Designing a minibinder against a Penicillium thioesterase domain-containing protein

Our target is a thioesterase domain-containing protein from Penicillium, with this sequence: MMNSLLQGYRPTFKPHPLGREAESLLLLSPAQQMCYYNGKLFGGYIALLMDRIIADCCKPAVTAYLNTSYLQSVPPTAPILLRAWPDRVEGRKIFLKGSLQIPGKASQDWIEAVKTEALFIGPKDPE

We start from this minibinder: PEVYVREEELKDANGRRLTAVAEVRRADDPNRVEIKIVARDEDGNELRVNIDQPLDPDETIEDVVEGVLDGMELFALIRSSRN

Modelled complex:
């Protein structure tokens, strides 16, 4: 189940002062279109994808919250570009941002369809 | 303003129980809905997921609620996927 939900997910990375930026181009297979309604992806599945790309920006941490805004519908056949990057770090609190983008039509290559803000909590020190 | 509340007991990938409570309501923009989910494990730790999405012209809020119920298992996967 989980492996099929992330089929085709292959992140690449760029250095960032607070960790790394992550990005993955993804073309969904039919098996990944669970809970798809009215020509758009189910928001819970989008949250799972965003949690994954955001988690790849930092060392293992626990997700405290995800705030996801859908700005435009995501067609099931469109390639999607997942991007995430650190915003700031306050001790064990890691604040991150994510973006899901789809191809633009006329004047730009990519349009942001979904944006996410997240808080991840890093591991407690041994002492 | 109407708030639809649903609660479900789920199991994460490790078999631990999670309680997830979802609240769905129409946003201030009548063409959007807000979904707030809080999942709590047996130790009281929380995961909060907030979703703001469009409500299509042919979609009812009840359609959104049913979709949230169908997708609740995914939030258990988020909780357990990285430990």
């Amino acid at each position: 189940m989980m492996n099929s939900l992330l089929q085709g997910y292959r992140p690449t990375f760029k250095p960032h002062p607070l960790g790394r930026e992550a990005e993955s181009l993804l073309l969904l297979s039919p098996a990944q279109q669970m809970c798809y309604y009215n020509g758009k992806l189910f928001g819970g599945y989008i949250a799972l994808l965003m949690d994954r790309i955001i988690a790849d920006c930092c060392k293992p941490a626990v997700t405290a919250y995800l705030n996801t805004s859908y700005l435009q519908s995501v067609p099931p056949t469109a390639p999607i570009l997942l991007r995430a990057w650190p915003d700031r770090v306050e001790g064990r609190k890691i604040f991150l941002k994510g973006s899901l983008q789809i191809p633009g039509k006329a004047s730009q290559d990519w349009i942001e369809a979904v944006k996410t803000e997240a808080l991840f909590i890093g591991p407690k020190d041994p002492e | 303003p109407e708030v639809y509340v649903r609660e479900e007991e789920l199991k994460d990938a490790n078999g631990r129980r999670l309680t997830a409570v979802a609240e769905v309501r129409r946003a201030d923009d009548p063409n959007r809905v807000e979904i707030k989910i809080v999942a709590r494990d047996e130790d009281g730790n929380e995961l909060r997921v907030n979703i703001d999405q469009p409500l299509d012209p042919d979609e009812t809020i009840e359609d959104v609620v049913e979709g949230v119920l169908d997708g609740m298992e995914l939030f258990a996967l988020i909780r357990s996927s990285r430990n």

Every structure and outcome here is computed rather than measured, with effects on binding inferred from how the modelled interfaces score.

Round one makes four mutations in the binder, R32→K, D52→N, E59→I and L77→A, and the variant ranks worse than the start. Positions 32 and 52 both lose hydrogen bonds to the backbone of target Y70, and isoleucine cannot replace the salt bridge from E59 to target K40. The alanine still rests against target M2. The polar losses are plausible causes, and the starting design remains the current lead.

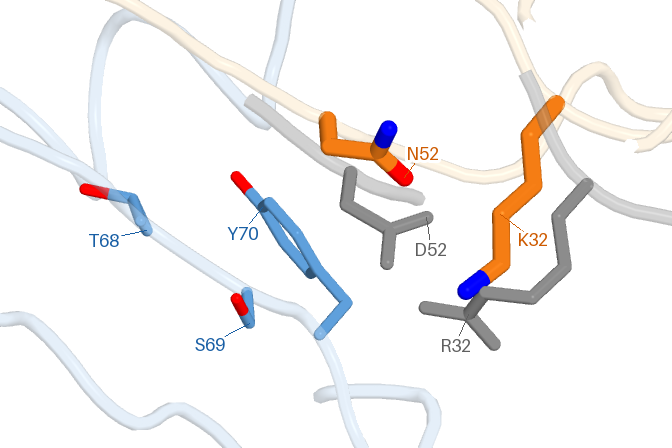
Binder mutations D52→N and R32→K beside target T68, S69 and Y70, with old side chains gray, new ones orange and target residues blue. These views use one predicted model apiece and draw its polar contacts as dashes; some don't hold up in repeat predictions, and the text doesn't count them.

Round two tries N50→S and I51→V on the binder's fourth strand, and it underperforms in silico. Serine keeps the backbone pairing with target L66 and T68 but loses asparagine's hydrogen bond to target N67, perhaps for lack of reach. Valine still meets target Y70. Farther away, binder R82 loses its bond to the backbone of target A61.

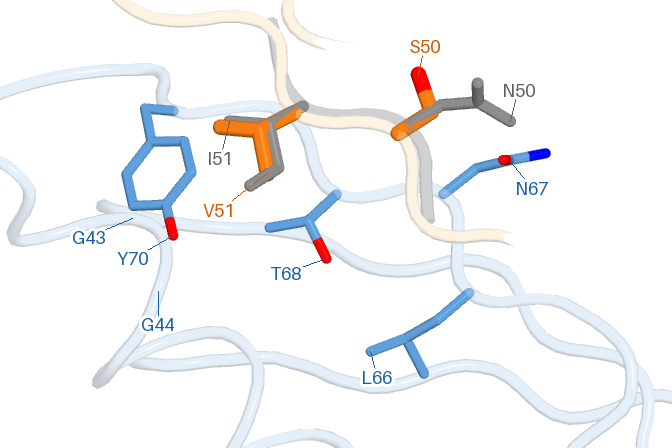
N50→S and I51→V, with target G43, L66, N67, T68 and Y70.

In round three, R48→I, N50→Q, V68→M and I78→L together are inferior by the score. The strand pairing survives, although glutamine bonds to target Y65 instead of N67. On the binder's helix, methionine reaches target G43, while leucine trades target A47 and D51 for L5 and L6. Binder L74 also leaves target F42 and Y45, suggesting that the helix sits differently.

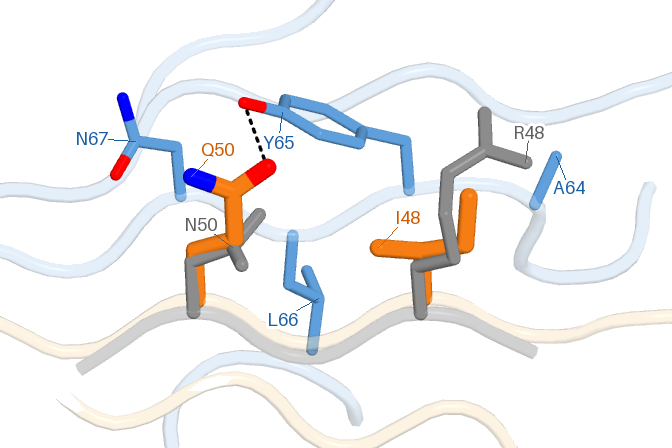
N50→Q and R48→I alongside target A64, Y65, L66 and N67.

Round four brings I51→M and G67→A, and this design is predicted to bind more tightly. The longer, flexible methionine keeps target Y70 and also reaches G43. Alanine adds a methyl group against target Y37 and F42, which glycine only grazed. Better filling of space may outweigh binder R82 losing its links to target D51 and T63, especially as binder S81 now bonds to that aspartate. We carry both mutations forward.

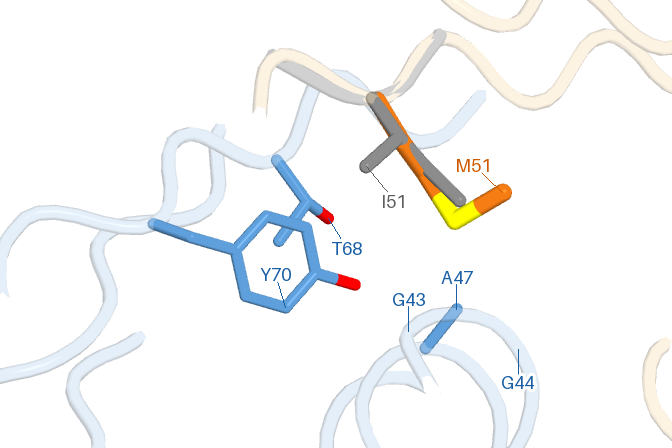
I51→M among target G43, G44, A47, T68 and Y70.

With D63→W and G71→M, round five ranks worse than the current lead. Binder position 63 loses its backbone hydrogen bond to target Y37, and tryptophan finds no lasting partner. Methionine merely brushes target Y45, while binder L74 loses target F42. The added bulk on the helix seems to buy no useful packing.

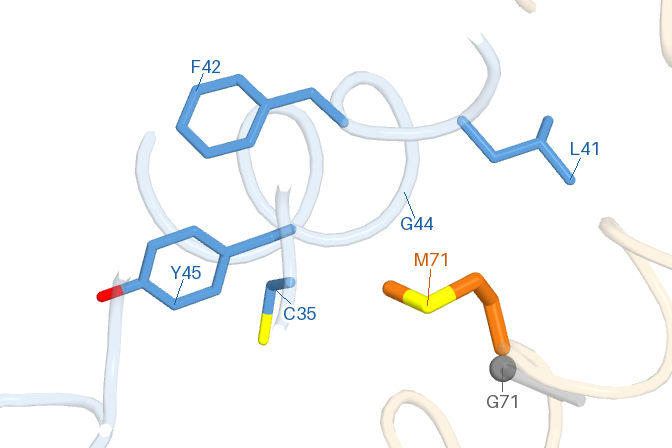
G71→M near target C35, L41, F42, G44 and Y45.

Round six combines L47→K with E59→W, and the prediction is weaker binding. Leucine lay against target T63, whereas the charged lysine hardly engages it. Tryptophan gives up the salt bridge to target K40 and makes no stable contact in return. Either loss could matter.

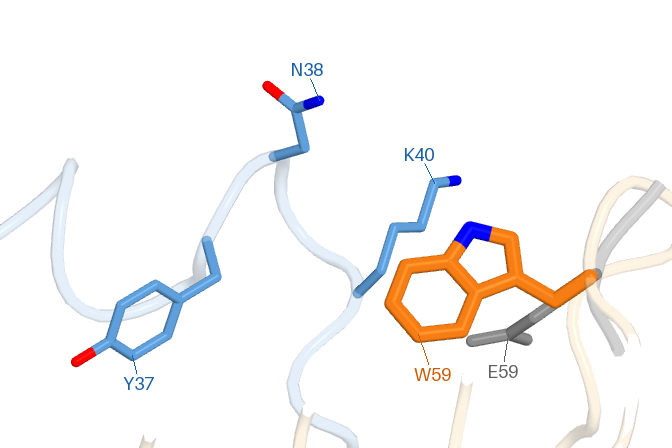
E59→W, with target Y37, N38 and K40.

Round seven introduces E46→Q, V49→A, Q53→E and D63→Y, and it ranks far worse. In the current lead, Q53 lies against target Y70, D63 bonds through its backbone to target Y37, and the other two make only glancing contact. The variant cannot be placed reliably on the target, so we have no new contacts to explain the drop.

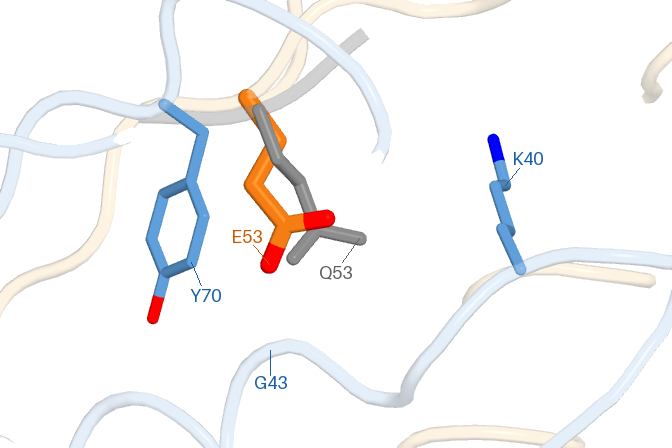
Q53→E, with target K40, G43 and Y70.

Round eight pairs Q53→E with D56→P, and the ranking is essentially unchanged. Glutamate sits against target Y70 as glutamine did, and position 56 swaps a faint contact with target K40 for one with N38. Binder E59 loses its salt bridge at no evident net cost. Q53→E alone therefore seems unlikely to explain round seven. We keep the current lead.

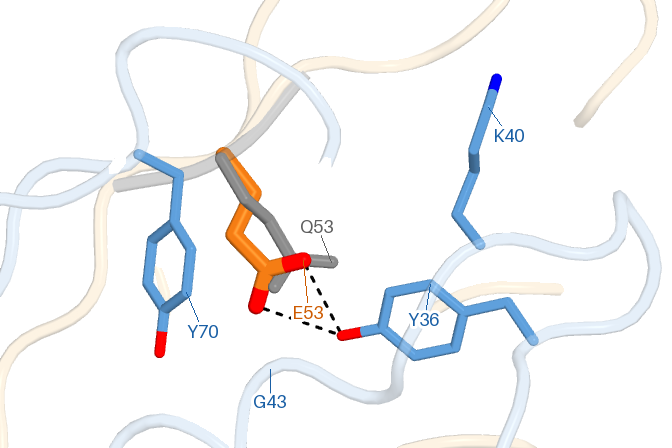
Q53→E amid target Y36, K40, G43 and Y70.

In round nine, I37→V and E46→T outperform the current lead in silico. Binder position 37 has no persistent target contact before or after, and position 46 only skims target T63 and A64. The gains appear on the helix, where binder V68 meets target F42, and binder E73 and L74 meet target M34. The effect may be indirect, since the mutated residues' own contacts don't explain it. Both mutations stay.

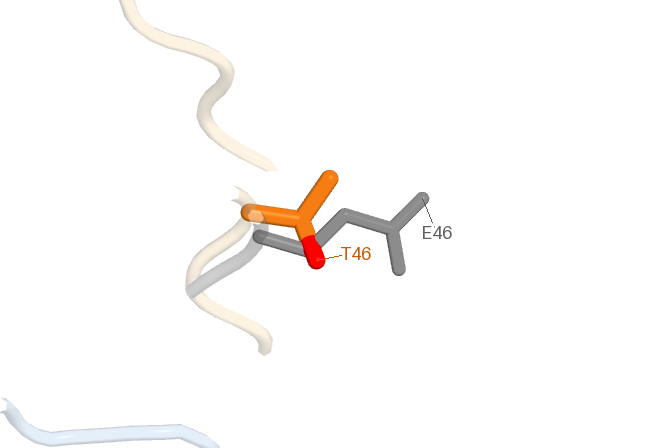
E46→T, with no target residue near enough to be drawn.

Round ten makes D56→E, E59→G, D70→G and R82→E, a set that is inferior by the score. In the current lead, D56 and E59 both form salt bridges with target K40. Both bridges go, although E56 finds target Y37 and S73. Position 70 had little contact to lose. R82 lay against target A55, A61, V62 and F120, whereas the oppositely charged glutamate only grazes target R52.

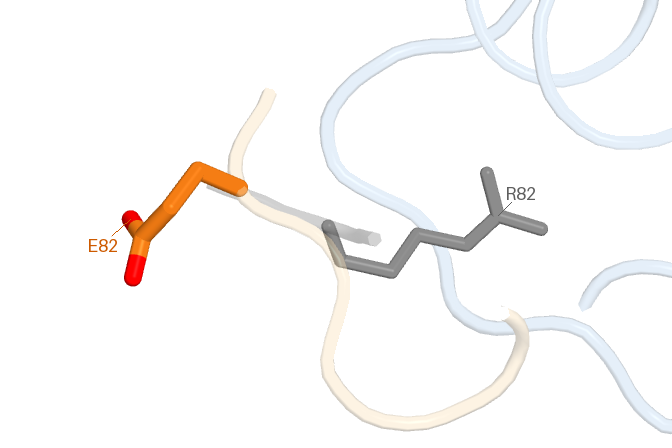
R82→E, with the old binder laid onto the new pose and no target residue close enough to show.

Round eleven, Q53→R with E59→D, is predicted to bind more weakly. Arginine keeps target Y70 and adds a hydrogen bond to target Y37. Aspartate retains glutamate's charge but is a carbon shorter, and it loses the bonds to target N38 and K40. Reach may matter here, though a new positive charge near that lysine could also contribute.

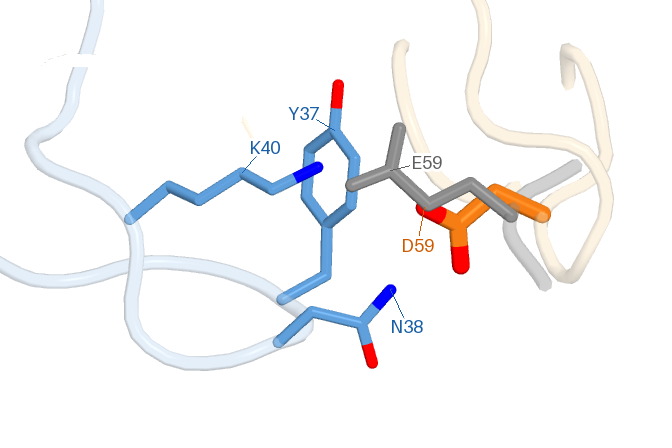
E59→D beside target Y37, N38 and K40.

For round twelve we have D56→E and G71→N, and the pair underperforms in silico. Glutamate keeps the salt bridge to target K40 and adds a bond to target S73, while asparagine settles against target F42. However, binder E59 loses its bond to target N38, and binder E73 leaves target M34. Local gains may be offset by disturbances elsewhere.

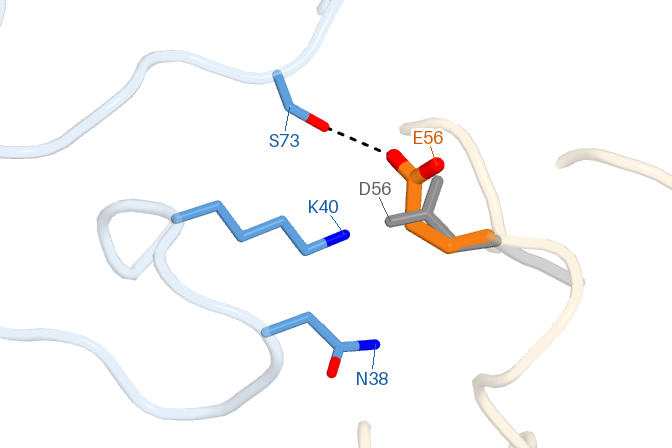
D56→E, with target N38, K40 and S73.

Round thirteen tests R48→I and I78→V, and the result is far inferior by the score. Position 48 keeps its backbone bonds but no longer lies against target Y65. Binder I78 was nestled among target A47, L48, D51, T63 and L66. The smaller valine keeps only L48 of these and turns to target M2 and L5, while binder F75 moves toward the vacated site. As in round three, the helix appears to shift.

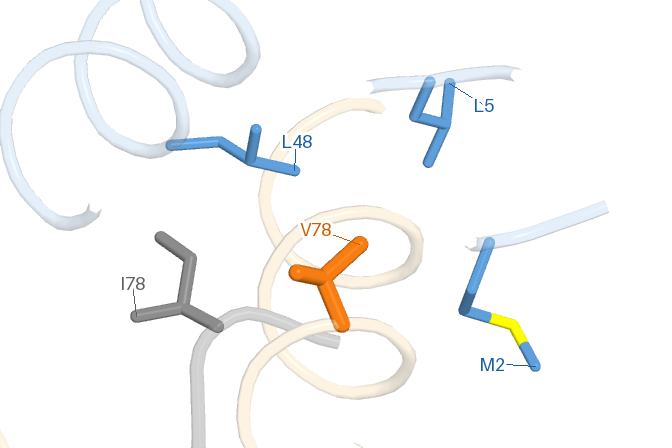
I78→V with target M2, L5 and L48, the old binder laid onto the new pose.

Round fourteen, with R32→E, D63→N, S81→T and R82→Y, ranks worse. Glutamate cannot donate arginine's hydrogen bond to the backbone of target Y70, and threonine drops serine's bond to target D51. Tyrosine makes new bonds to target D51 and R52 but gives up target A61, V62 and F120. Position 63 still meets target Y37. We cannot single out one cause.

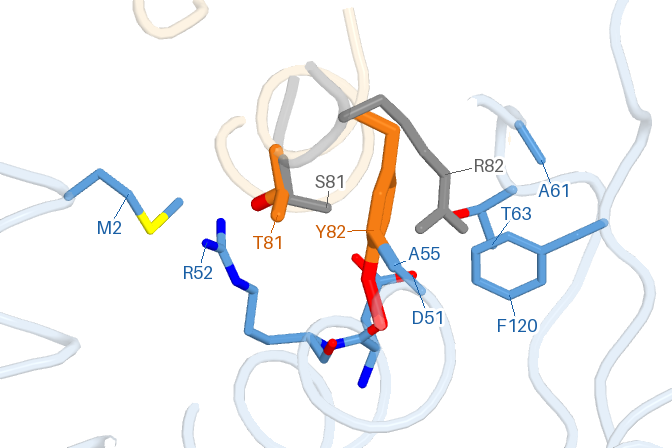
R82→Y and S81→T near target D51, R52, A55, A61 and F120.

In round fifteen, E73→D and S81→W weaken the predicted binding. The shorter aspartate no longer reaches target M34, and neighbouring binder L74 loses that methionine too. Tryptophan sacrifices serine's hydrogen bond to target D51 without finding a steady place for its ring.

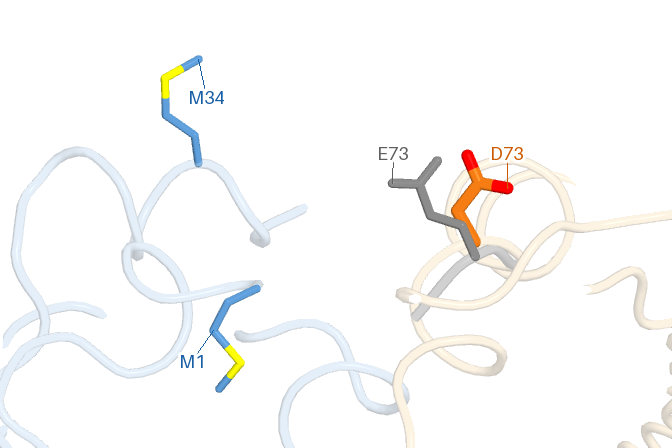
E73→D, with target M1 and M34.

Round sixteen puts in N50→Y and I78→H, and it underperforms in silico by a wide margin. Asparagine had bonded to target N67, and isoleucine had filled the largely nonpolar site around target A47, L48 and L66. Bulky rings may suit these places poorly, but the modelled placement is too uncertain to tell us.

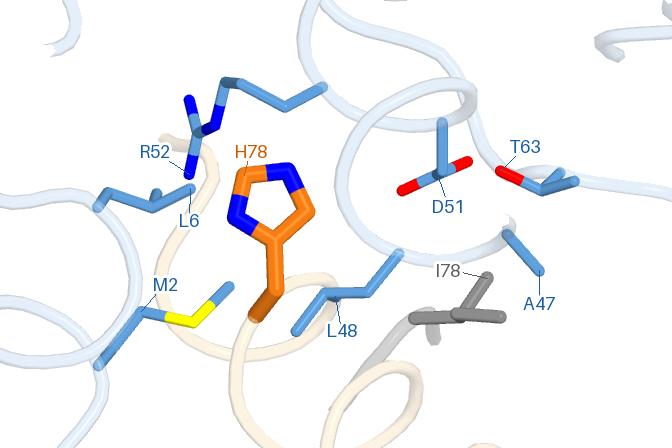
I78→H near target A47, L48, D51 and T63, the variant laid onto the earlier design's pose.

Round seventeen's mutations are G71→P and R79→H, and they rank far worse. Proline gains contact with target F42, but it lacks a backbone amide hydrogen and may distort the helix. Histidine loses arginine's bond to the backbone of target T63. Binder E59 and D63 also come away from target Y37.

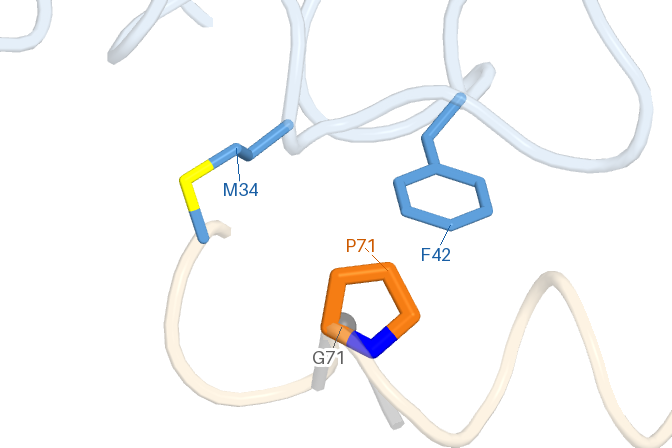
G71→P beside target M34 and F42.

Round eighteen combines L47→V, Q53→E, D56→E and E59→Q, and it is superior by the score. Valine preserves the contact with target T63. E53 gains a salt bridge to target K40, while E56 keeps its own and also reaches target Y37 and S73. Q59 holds that lysine through a hydrogen bond instead of a salt bridge, and the backbone of binder P54 joins in. Neither new glutamate brought a better ranking in its earlier company, so the benefit may depend on the combination. All four mutations are kept.

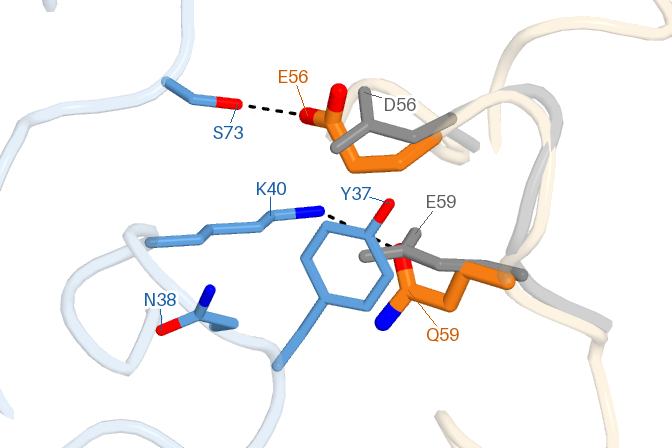
E59→Q and D56→E, with target Y37, N38, K40 and S73.

That gives us the best design overall, which ranks far better than the start and has a confidently predicted interface. It carries I37→V, E46→T, L47→V, I51→M, Q53→E, D56→E, E59→Q and G67→A.

Its sequence is: PEVYVREEELKDANGRRLTAVAEVRRADDPNRVEIKVVARDEDGNTVRVNMDEPLEPDQTIEDVVEAVLDGMELFALIRSSRN

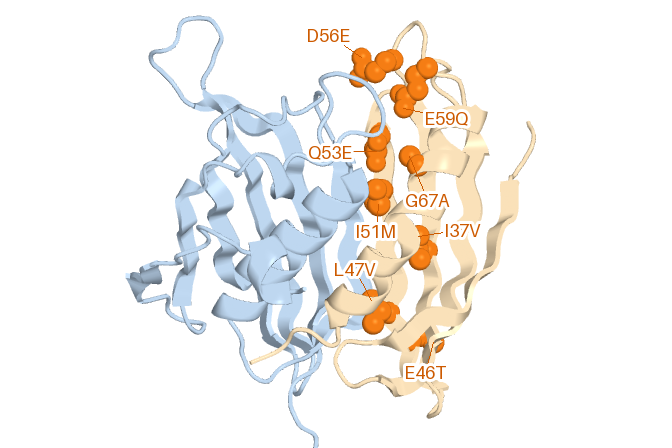
The whole final complex, with the target pale blue, the binder pale orange and side chains that differ from the start as orange spheres.

So what does this target want? The predictions favor a binder strand that pairs, through positions 48, 50 and 52, with the target backbone from A64 to Y70. They favor asparagine at 50 for target N67, a nonpolar residue at 47 for target T63, methionine at 51 for target G43 and Y70, and arginine at 32 for the backbone of that tyrosine. Around target K40, they favor long polar side chains, with glutamates at binder positions 53 and 56 and glutamine at 59.

On the binder's helix, the preferred pattern is alanine at 67, glycine at 71, and hydrophobic L74, F75 and I78, with the isoleucine seated by target L48 and L66 and with binder R79 bonding to the backbone of target T63.

The predictions argue against replacing binder N50, G71 or I78, and against short or hydrophobic residues at 59. Because mutations always came in groups, each of these preferences is an inference from combinations.